# Side-chain swaps in a nanobody against Staphylococcus aureus single-stranded DNA-binding protein

The site on Staphylococcus aureus single-stranded DNA-binding protein is built mostly of β-strands and mixes aromatic, polar and charged side chains. A nanobody must cover exposed rings while accommodating acids and bases that lie close together. All structures and binding effects here are predicted, not measured.

Target: MNNVSITCNLTGQININEYLNKQGETQYVVNVVGIINEPKKGGESITTPVNLTAFERNAKIIKDYTTKGSKIAVTGKLRKDKYEKDGETRYKDYILVSFIELLDSKEETEKKRVKAKENNAIKNVESSNQTQFSYLDDEDMPF

Starting nanobody: EVQLVESGGGLVQAGGSLRLSCVASGITVEDHQLAWYRQPPGNERDWVATIVDDLTFYADSVKGRFTVSRDNAKNTLYLQMNSLEPEDTATYYCWDFASEIWGQGTLVTVSS

Computed backbone of the complex, before any changes:
Amino acid sequence: MNNVSITCNLTGQININEYLNKQGETQYVVNVVGIINEPKKGGESITTPVNLTAFERNAKIIKDYTTKGSKIAVTGKLRKDKYEKDGETRYKDYILVSFIELLDSKEETEKKRVKAKENNAIKNVESSNQTQFSYLDDEDMPF
Amino acid sequence: EVQLVESGGGLVQAGGSLRLSCVASGITVEDHQLAWYRQPPGNERDWVATIVDDLTFYADSVKGRFTVSRDNAKNTLYLQMNSLEPEDTATYYCWDFASEIWGQGTLVTVSS
Repeated sequence: MNNVSITCNLTGQININEYLNKQGETQYVVNVVGIINEPKKGGESITTPVNLTAFERNAKIIKDYTTKGSKIAVTGKLRKDKYEKDGETRYKDYILVSFIELLDSKEETEKKRVKAKENNAIKNVESSNQTQFSYLDDEDMPF
Repeated sequence: EVQLVESGGGLVQAGGSLRLSCVASGITVEDHQLAWYRQPPGNERDWVATIVDDLTFYADSVKGRFTVSRDNAKNTLYLQMNSLEPEDTATYYCWDFASEIWGQGTLVTVSS
């Protein structure tokens, strides 16, 4: 059995790709990082970044009903891809999403969306030439 | 060192077929999430198809016409393109999710 269930908060770097079908309906694929927060004695949380991959209906849910900081529950399969970089074996772990449950209300989602737009405006002034790139992976995390 | 090398592009008449190849090194195609993307002239790069495990996913514009597959013995990803239309004209790229590496691309031109 390969089944993982988590709750996490989404990052703001969502890689979404979309096409129109022959009926004019949009299809999606999404790659995004979620942050798992676990309480720890003494008041600090343990944070764990996880890569998420979603297709079709699940991708559309992320695209249409979430924003930076959105809280979701995810069920899916754990995947690990191995590759070579600089002569060393490297790995990328991710969850292939089967199910998503939205844990924020519409009101909380909109509040987070407004805050994300304010923060993005500040970042754009400071870093106008940066690409808004897809997602964080384990190699790029500052942990 | 991950490399993805696309080939098989060319000029084809509308209604024709092509098979694109993406030869990989530094990864095992069997164990990876791999995708085809395309960039039409003067446009952004668009998703075409993904293969992961035994699952395949397609953009609706190519469903029923394109098939993604792999040959594990040759460590090669394929895109079989049938019933080609002028709107399929683009540079086609393969992409590896884990290493975040693109290939160099292969140009497909579909004439009417």

Numbering is sequential along each chain, without an antibody scheme. Each trial is compared with the parent sequence, the best design so far. Swapped residues belong to the binder, and the partners they touch belong to the target.

## 1. Q33K and D53E

Gln33 in CDR1 hydrogen-bonds to target Thr53 and, through its backbone, Asp81. Asp53 in CDR2 forms a salt bridge with Arg79. Predicted affinity falls sharply, and no reliable pose emerges. Lysine may be unwelcome near Arg79, but the two swaps cannot be separated.

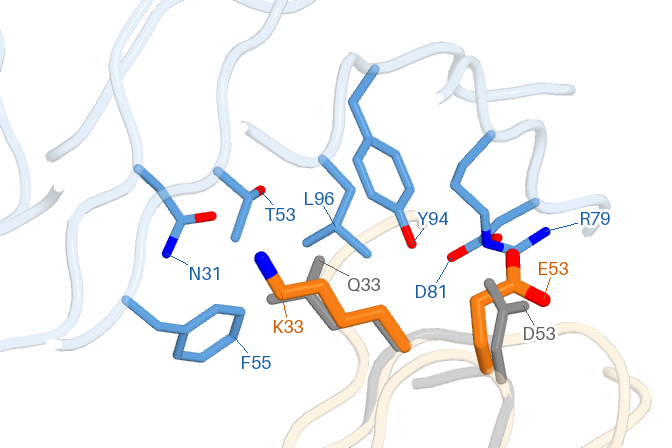
Q33K and D53E overlaid on the parent pose near target Thr53, Arg79 and Asp81, with old side chains gray, new ones orange and target residues blue. Only one of the repeated predictions is pictured each time, with dashes for its possible hydrogen bonds; the discussion ignores those that don't recur across predictions.

## 2. D31S and D53E

Asp31 in CDR1 makes a backbone hydrogen bond to target Arg79, the salt-bridge partner of Asp53. The modelled interface improves greatly. Ser31 only grazes Arg79 and Asp81, while Glu53 pairs with both Lys77 and Arg79 and rests against Leu96. Its extra methylene probably supplies the reach, though serine may also contribute. Both swaps enter the parent sequence.

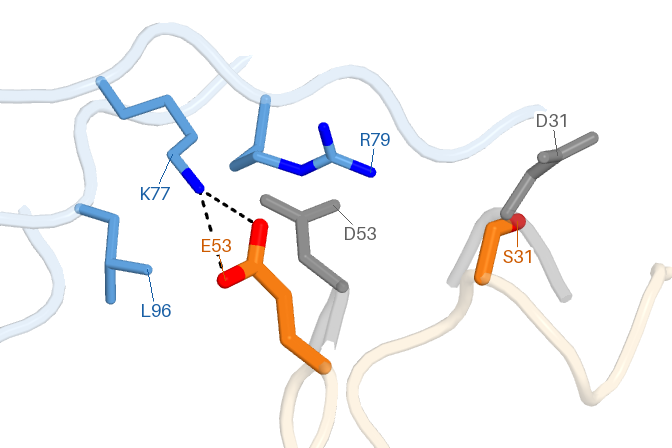
D53E and D31S with target Lys77, Arg79 and Leu96.

## 3. T28E and Q33K

Thr28 in CDR1 has no lasting contact, whereas Gln33 now hydrogen-bonds to target Asn31, Thr53 and Asp81. The pair is predicted to impair binding severely. Glu28 brushes Lys82 and Lys33 keeps the hydrogen bonds, so contacts do not explain the loss. Q33K recurs from trial 1, suggesting that a charge here is costly.

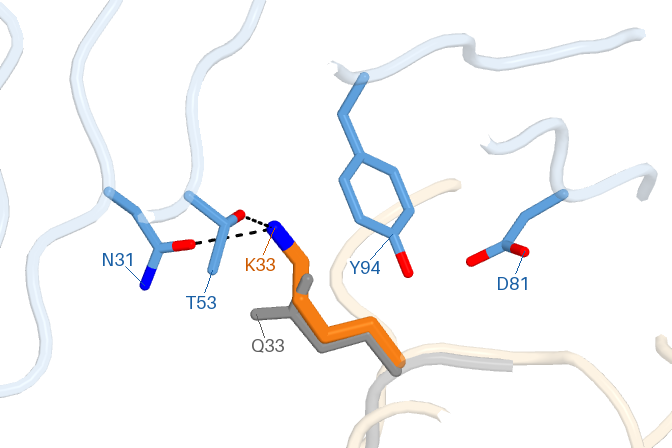
Q33K with target Asn31, Thr53, Asp81 and Tyr94.

## 4. F57H and S99D

Phe57 in CDR2 lies against target Tyr19, Val29 and Phe55, and Ser99 in CDR3 against Tyr83. The modelled interface deteriorates badly, leaving the pose uncertain. Histidine may be too polar for the hydrophobic patch, or aspartate poorly solvated beside the tyrosine ring.

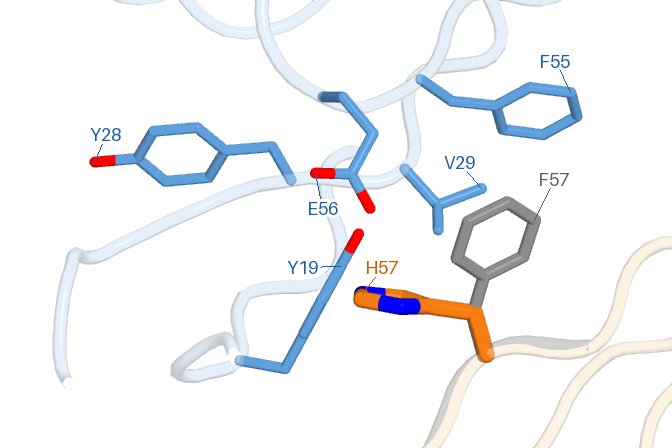
F57H overlaid on the parent pose near target Tyr19, Val29 and Phe55.

## 5. A59K and F97Q

Ala59 in CDR2 grazes target Glu18. Phe97 in CDR3 contacts Asn31, Asn51, Lys92 and Tyr94, with a backbone hydrogen bond to Lys92. Predicted affinity falls steeply. Lys59 still only grazes Glu18, and Gln97 retains just Asn31 and the backbone bond. Binder Asp60 also loses its hold on Tyr19 and Leu20. Lost aromatic packing is a plausible cause.

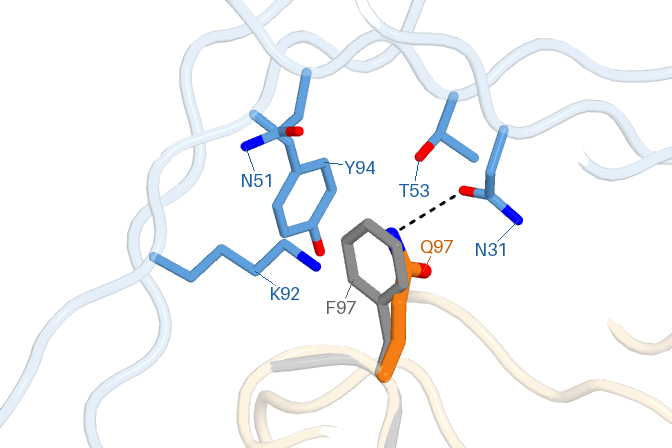
F97Q with target Asn31, Asn51, Lys92 and Tyr94.

## 6. I27W and H32E

In CDR1, Ile27 leans on target Tyr83, while His32 touches Asp81 and hydrogen-bonds to the Lys82 backbone. These swaps are predicted to impair binding greatly, and the binder cannot be placed reliably. Tryptophan may crowd Tyr83, and glutamate may repel Asp81.

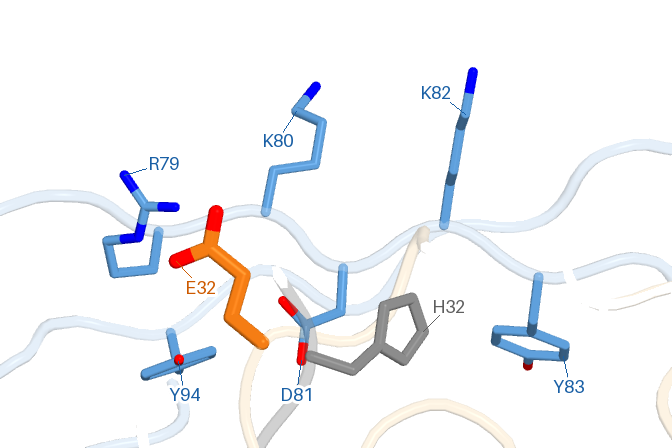
H32E overlaid on the parent pose near target Asp81, Lys82 and Tyr83.

## 7. F57N and F97I

Phe57 covers target Tyr19, Val29 and Phe55, and Phe97 sits among Asn31, Asn51, Lys92 and Tyr94. Predicted affinity falls far below the parent's, with no dependable pose. Neither a small amide nor a branched aliphatic group is likely to replace a broad, flat ring.

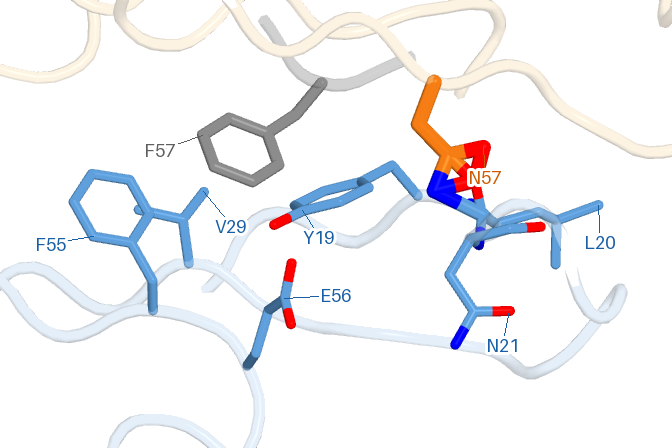
F57N with target Tyr19, Val29 and Phe55.

## 8. I27T and A98P

Ile27 touches target Tyr83, and Ala98 in CDR3 nestles against Asp81, Tyr83 and Lys92. The modelled interface deteriorates sharply and the placement becomes unclear. Threonine offers less nonpolar surface, while proline could distort the backbone beside binder Phe97.

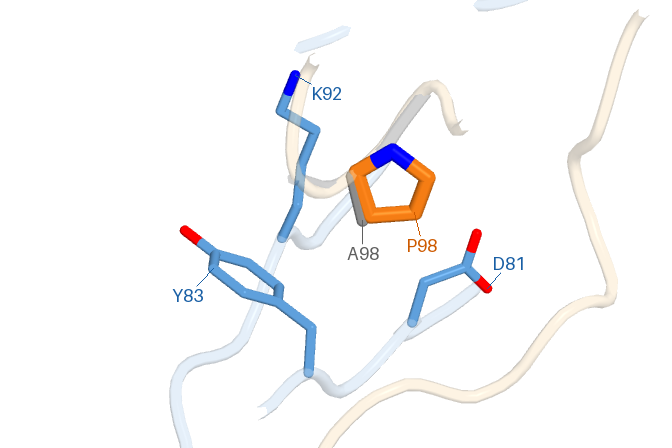
A98P overlaid on the parent pose near target Asp81, Tyr83 and Lys92.

## 9. G26S and E53D

Gly26 in CDR1 shares a backbone hydrogen bond with target Glu84, and Glu53 engages Lys77, Arg79 and Leu96. A large fall in predicted affinity follows, without a trustworthy pose. The shorter acid may miss Lys77, and serine may resist a backbone conformation open to glycine.

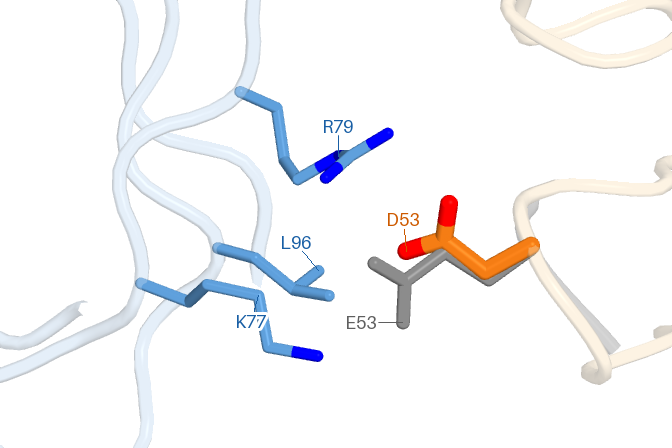
E53D overlaid on the parent pose near target Lys77, Arg79 and Leu96.

## 10. H32N and L55Y

His32 contacts target Asp81 and the Lys82 backbone, and Leu55 in CDR2 rests on target Phe55. Together the swaps are predicted to improve binding. Asn32 and Tyr55 keep the same partners, so the contacts leave the gain unexplained. A compact amide may fit better beside Asp81, or tyrosine may add ring-to-ring contact. Both join the parent sequence.

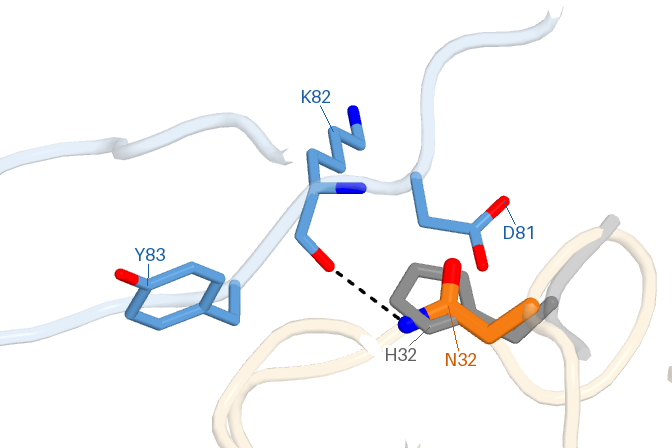
H32N with target Asp81, Lys82 and Tyr83.

## 11. Q33L and A98G

Gln33 hydrogen-bonds to target Asn31, Thr53 and Asp81, and Ala98 fits against Asp81, Tyr83 and Lys92. Predicted affinity falls heavily, and no clear pose remains. Leucine's side chain cannot hydrogen-bond, and glycine removes a packing methyl group; either could be responsible.

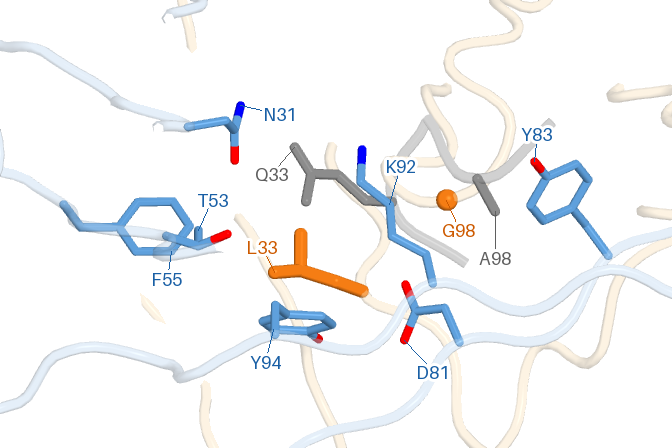
Q33L and A98G with target Asn31, Thr53, Asp81, Tyr83 and Lys92.

## 12. Q33I and F97Y

Both Gln33 and Phe97 touch target Asn31; the former also bonds to Thr53 and Asp81, and the latter meets Asn51, Lys92 and Tyr94. The modelled interface deteriorates markedly. Ile33 lies against Thr53 and Tyr94 but keeps only the backbone bond to Asp81. Tyr97 loses Asn51, and binder Val52 loses target Phe55. Missing hydrogen bonds or an ill-fitting hydroxyl could account for this.

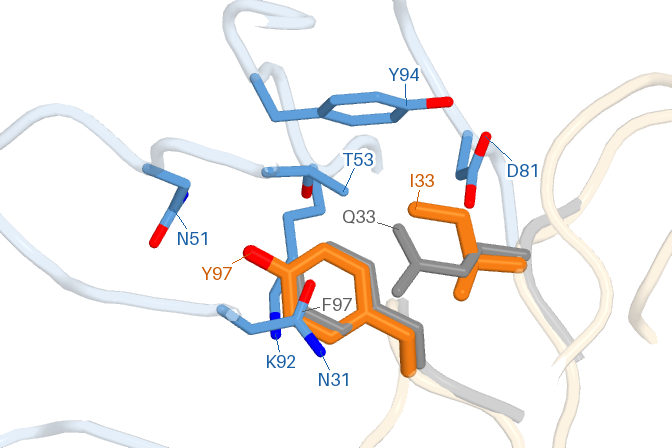
F97Y and Q33I with target Asn31, Asn51, Thr53 and Tyr94.

## 13. Y55K and S99D

Tyr55 sits on target Phe55, and Ser99 on Tyr83. The swaps are predicted to impair binding substantially, and the pose is unresolved. Each puts a charge against an aromatic ring, perhaps at a desolvation cost. S99D also features in trial 4, but is never tested alone.

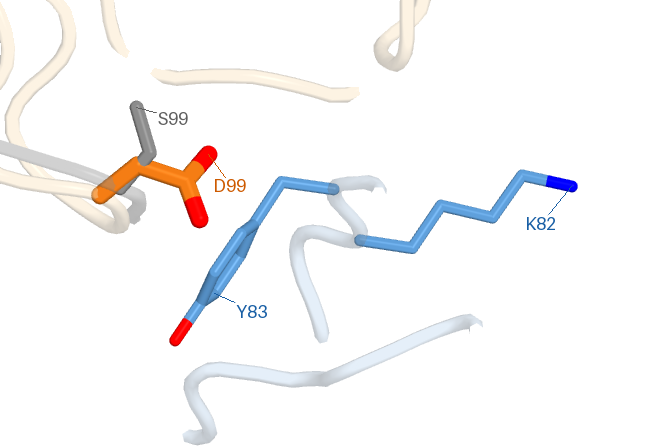
S99D overlaid on the parent pose near target Lys82 and Tyr83.

## 14. F97M and A98R

These CDR3 neighbours flank target Lys92, with Phe97 also reaching Asn31, Asn51 and Tyr94, and Ala98 reaching Asp81 and Tyr83. Predicted affinity falls sharply, with no settled pose. Methionine lacks the flat ring, and arginine may be too bulky despite the nearby Asp81.

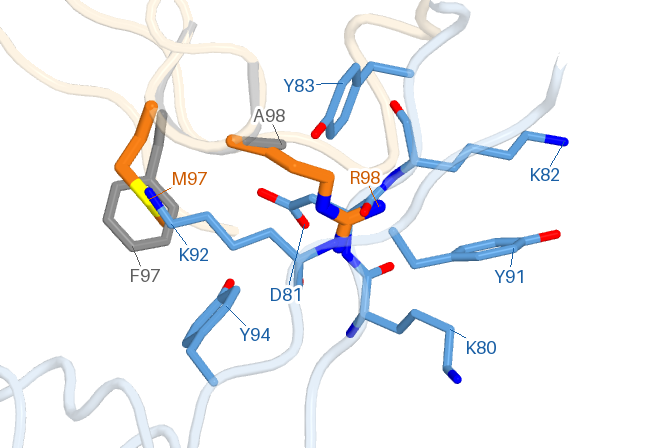
F97M and A98R overlaid on the parent pose near target Asp81, Tyr83, Lys92 and Tyr94.

## 15. E53F and F57I

Glu53 pairs with target Lys77 and Arg79, and Phe57 spans Tyr19, Val29 and Phe55. The modelled interface deteriorates greatly. Phe53 lies against Arg79 and Leu96 without salt bridges, and Ile57 keeps Tyr19 and Phe55 but misses Val29. Nonpolar contact seems a poor substitute for charge pairing, though the smaller residue 57 may share the blame.

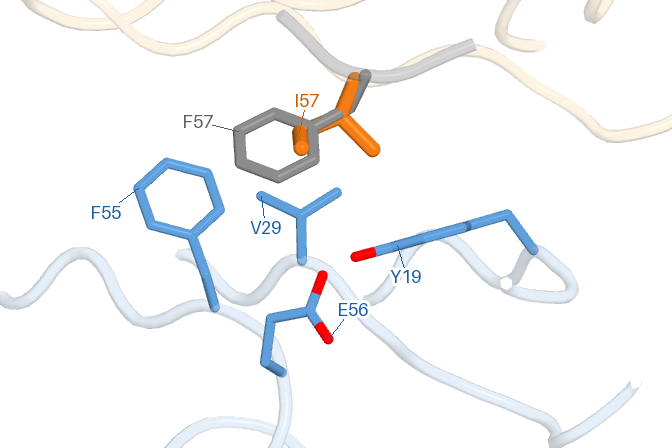
F57I with target Tyr19, Val29 and Phe55.

## 16. N32D and Y58T

Asn32 touches target Asp81 and bonds to the Lys82 backbone, while Tyr58 in CDR2 skims Tyr19. Predicted affinity falls a long way, and the pose is in doubt. As in trial 6, an acid at 32 may repel Asp81, although losing Tyr58 could unsettle the binder itself.

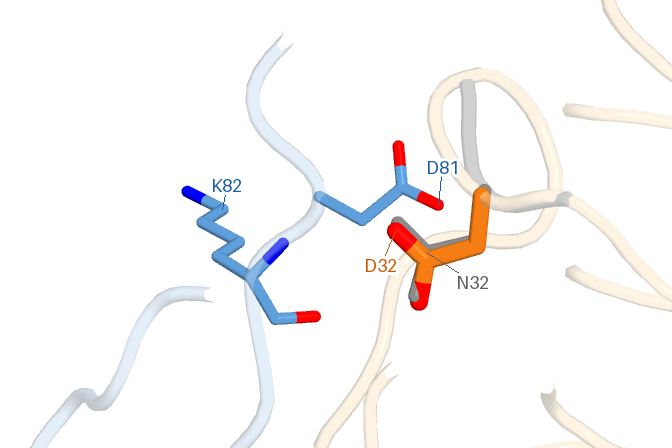
N32D overlaid on the parent pose near target Asp81 and Lys82.

## 17. Y55V and E100Q

Tyr55 contacts target Phe55, and Glu100 in CDR3 forms a salt bridge with Lys92. This combination is predicted to impair binding strongly. Val55 makes no lasting contact, and Gln100 only brushes Lys92. Valine is probably too short, and the neutral amide gives up the ionic attraction.

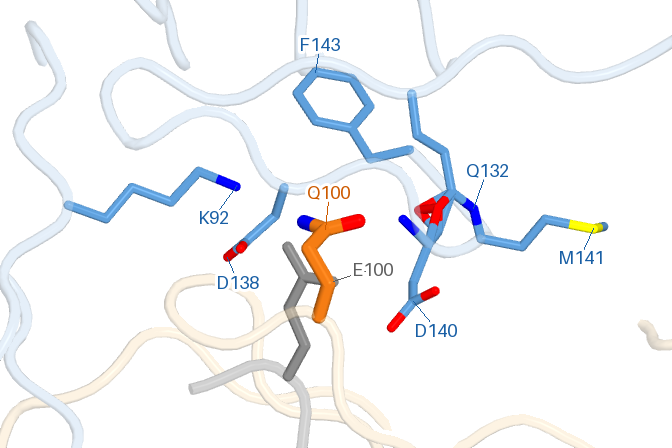
E100Q with target Lys92, Asp138 and Asp140.

## 18. E53D and A98G

Glu53 bridges target Lys77 and Arg79, and Ala98 rests against Asp81, Tyr83 and Lys92. The modelled interface deteriorates considerably. The pose shifts, Asp53 pairs only with Arg79, and Gly98 scarcely reaches alanine's partners. Shortening both side chains probably loosens the fit.

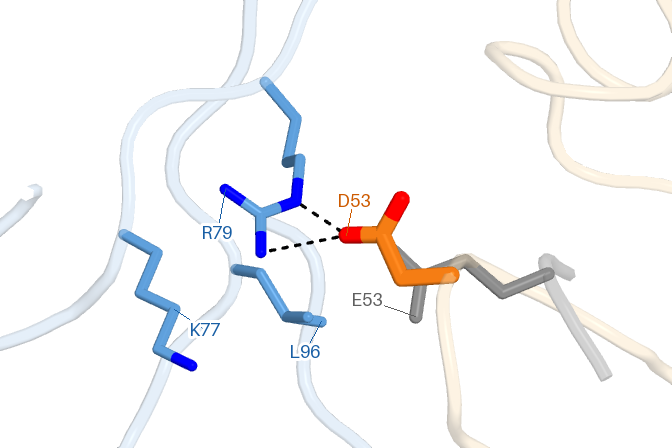
E53D with target Lys77, Arg79 and Leu96.

## What the predictions favor

The best design is that of trial 10, carrying D31S, H32N, D53E and L55Y. Its interface is confidently modelled, and its predicted binding is far better than the starting design's.

Final nanobody: EVQLVESGGGLVQAGGSLRLSCVASGITVESNQLAWYRQPPGNERDWVATIVEDYTFYADSVKGRFTVSRDNAKNTLYLQMNSLEPEDTATYYCWDFASEIWGQGTLVTVSS

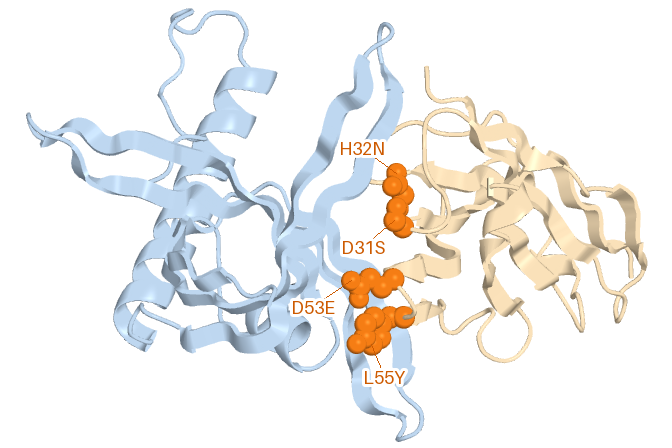
The final complex, with the target pale blue, the binder pale orange and side chains that differ from the start as orange spheres.

Because swaps come in pairs, preferences at single positions remain inferences. The predictions favor phenylalanine at binder position 57, over target Tyr19, Val29 and Phe55, and at 97, beside Lys92 and Tyr94. A large side chain such as binder Tyr55 suits target Phe55. Glutamate at 53 is long enough to reach both Lys77 and Arg79, and another at 100 pairs with Lys92.

Around target Asp81 and Tyr83, neutral residues are favored: amides at binder positions 32 and 33, isoleucine at 27, alanine at 98 and serine at 99, with Gly26 bonding to the Glu84 backbone. The modelled results argue against acids at 32 or 99, lysine or aliphatic residues at 33, shortening or neutralizing either glutamate, replacing either phenylalanine, and enlarging or removing the methyl group at 98.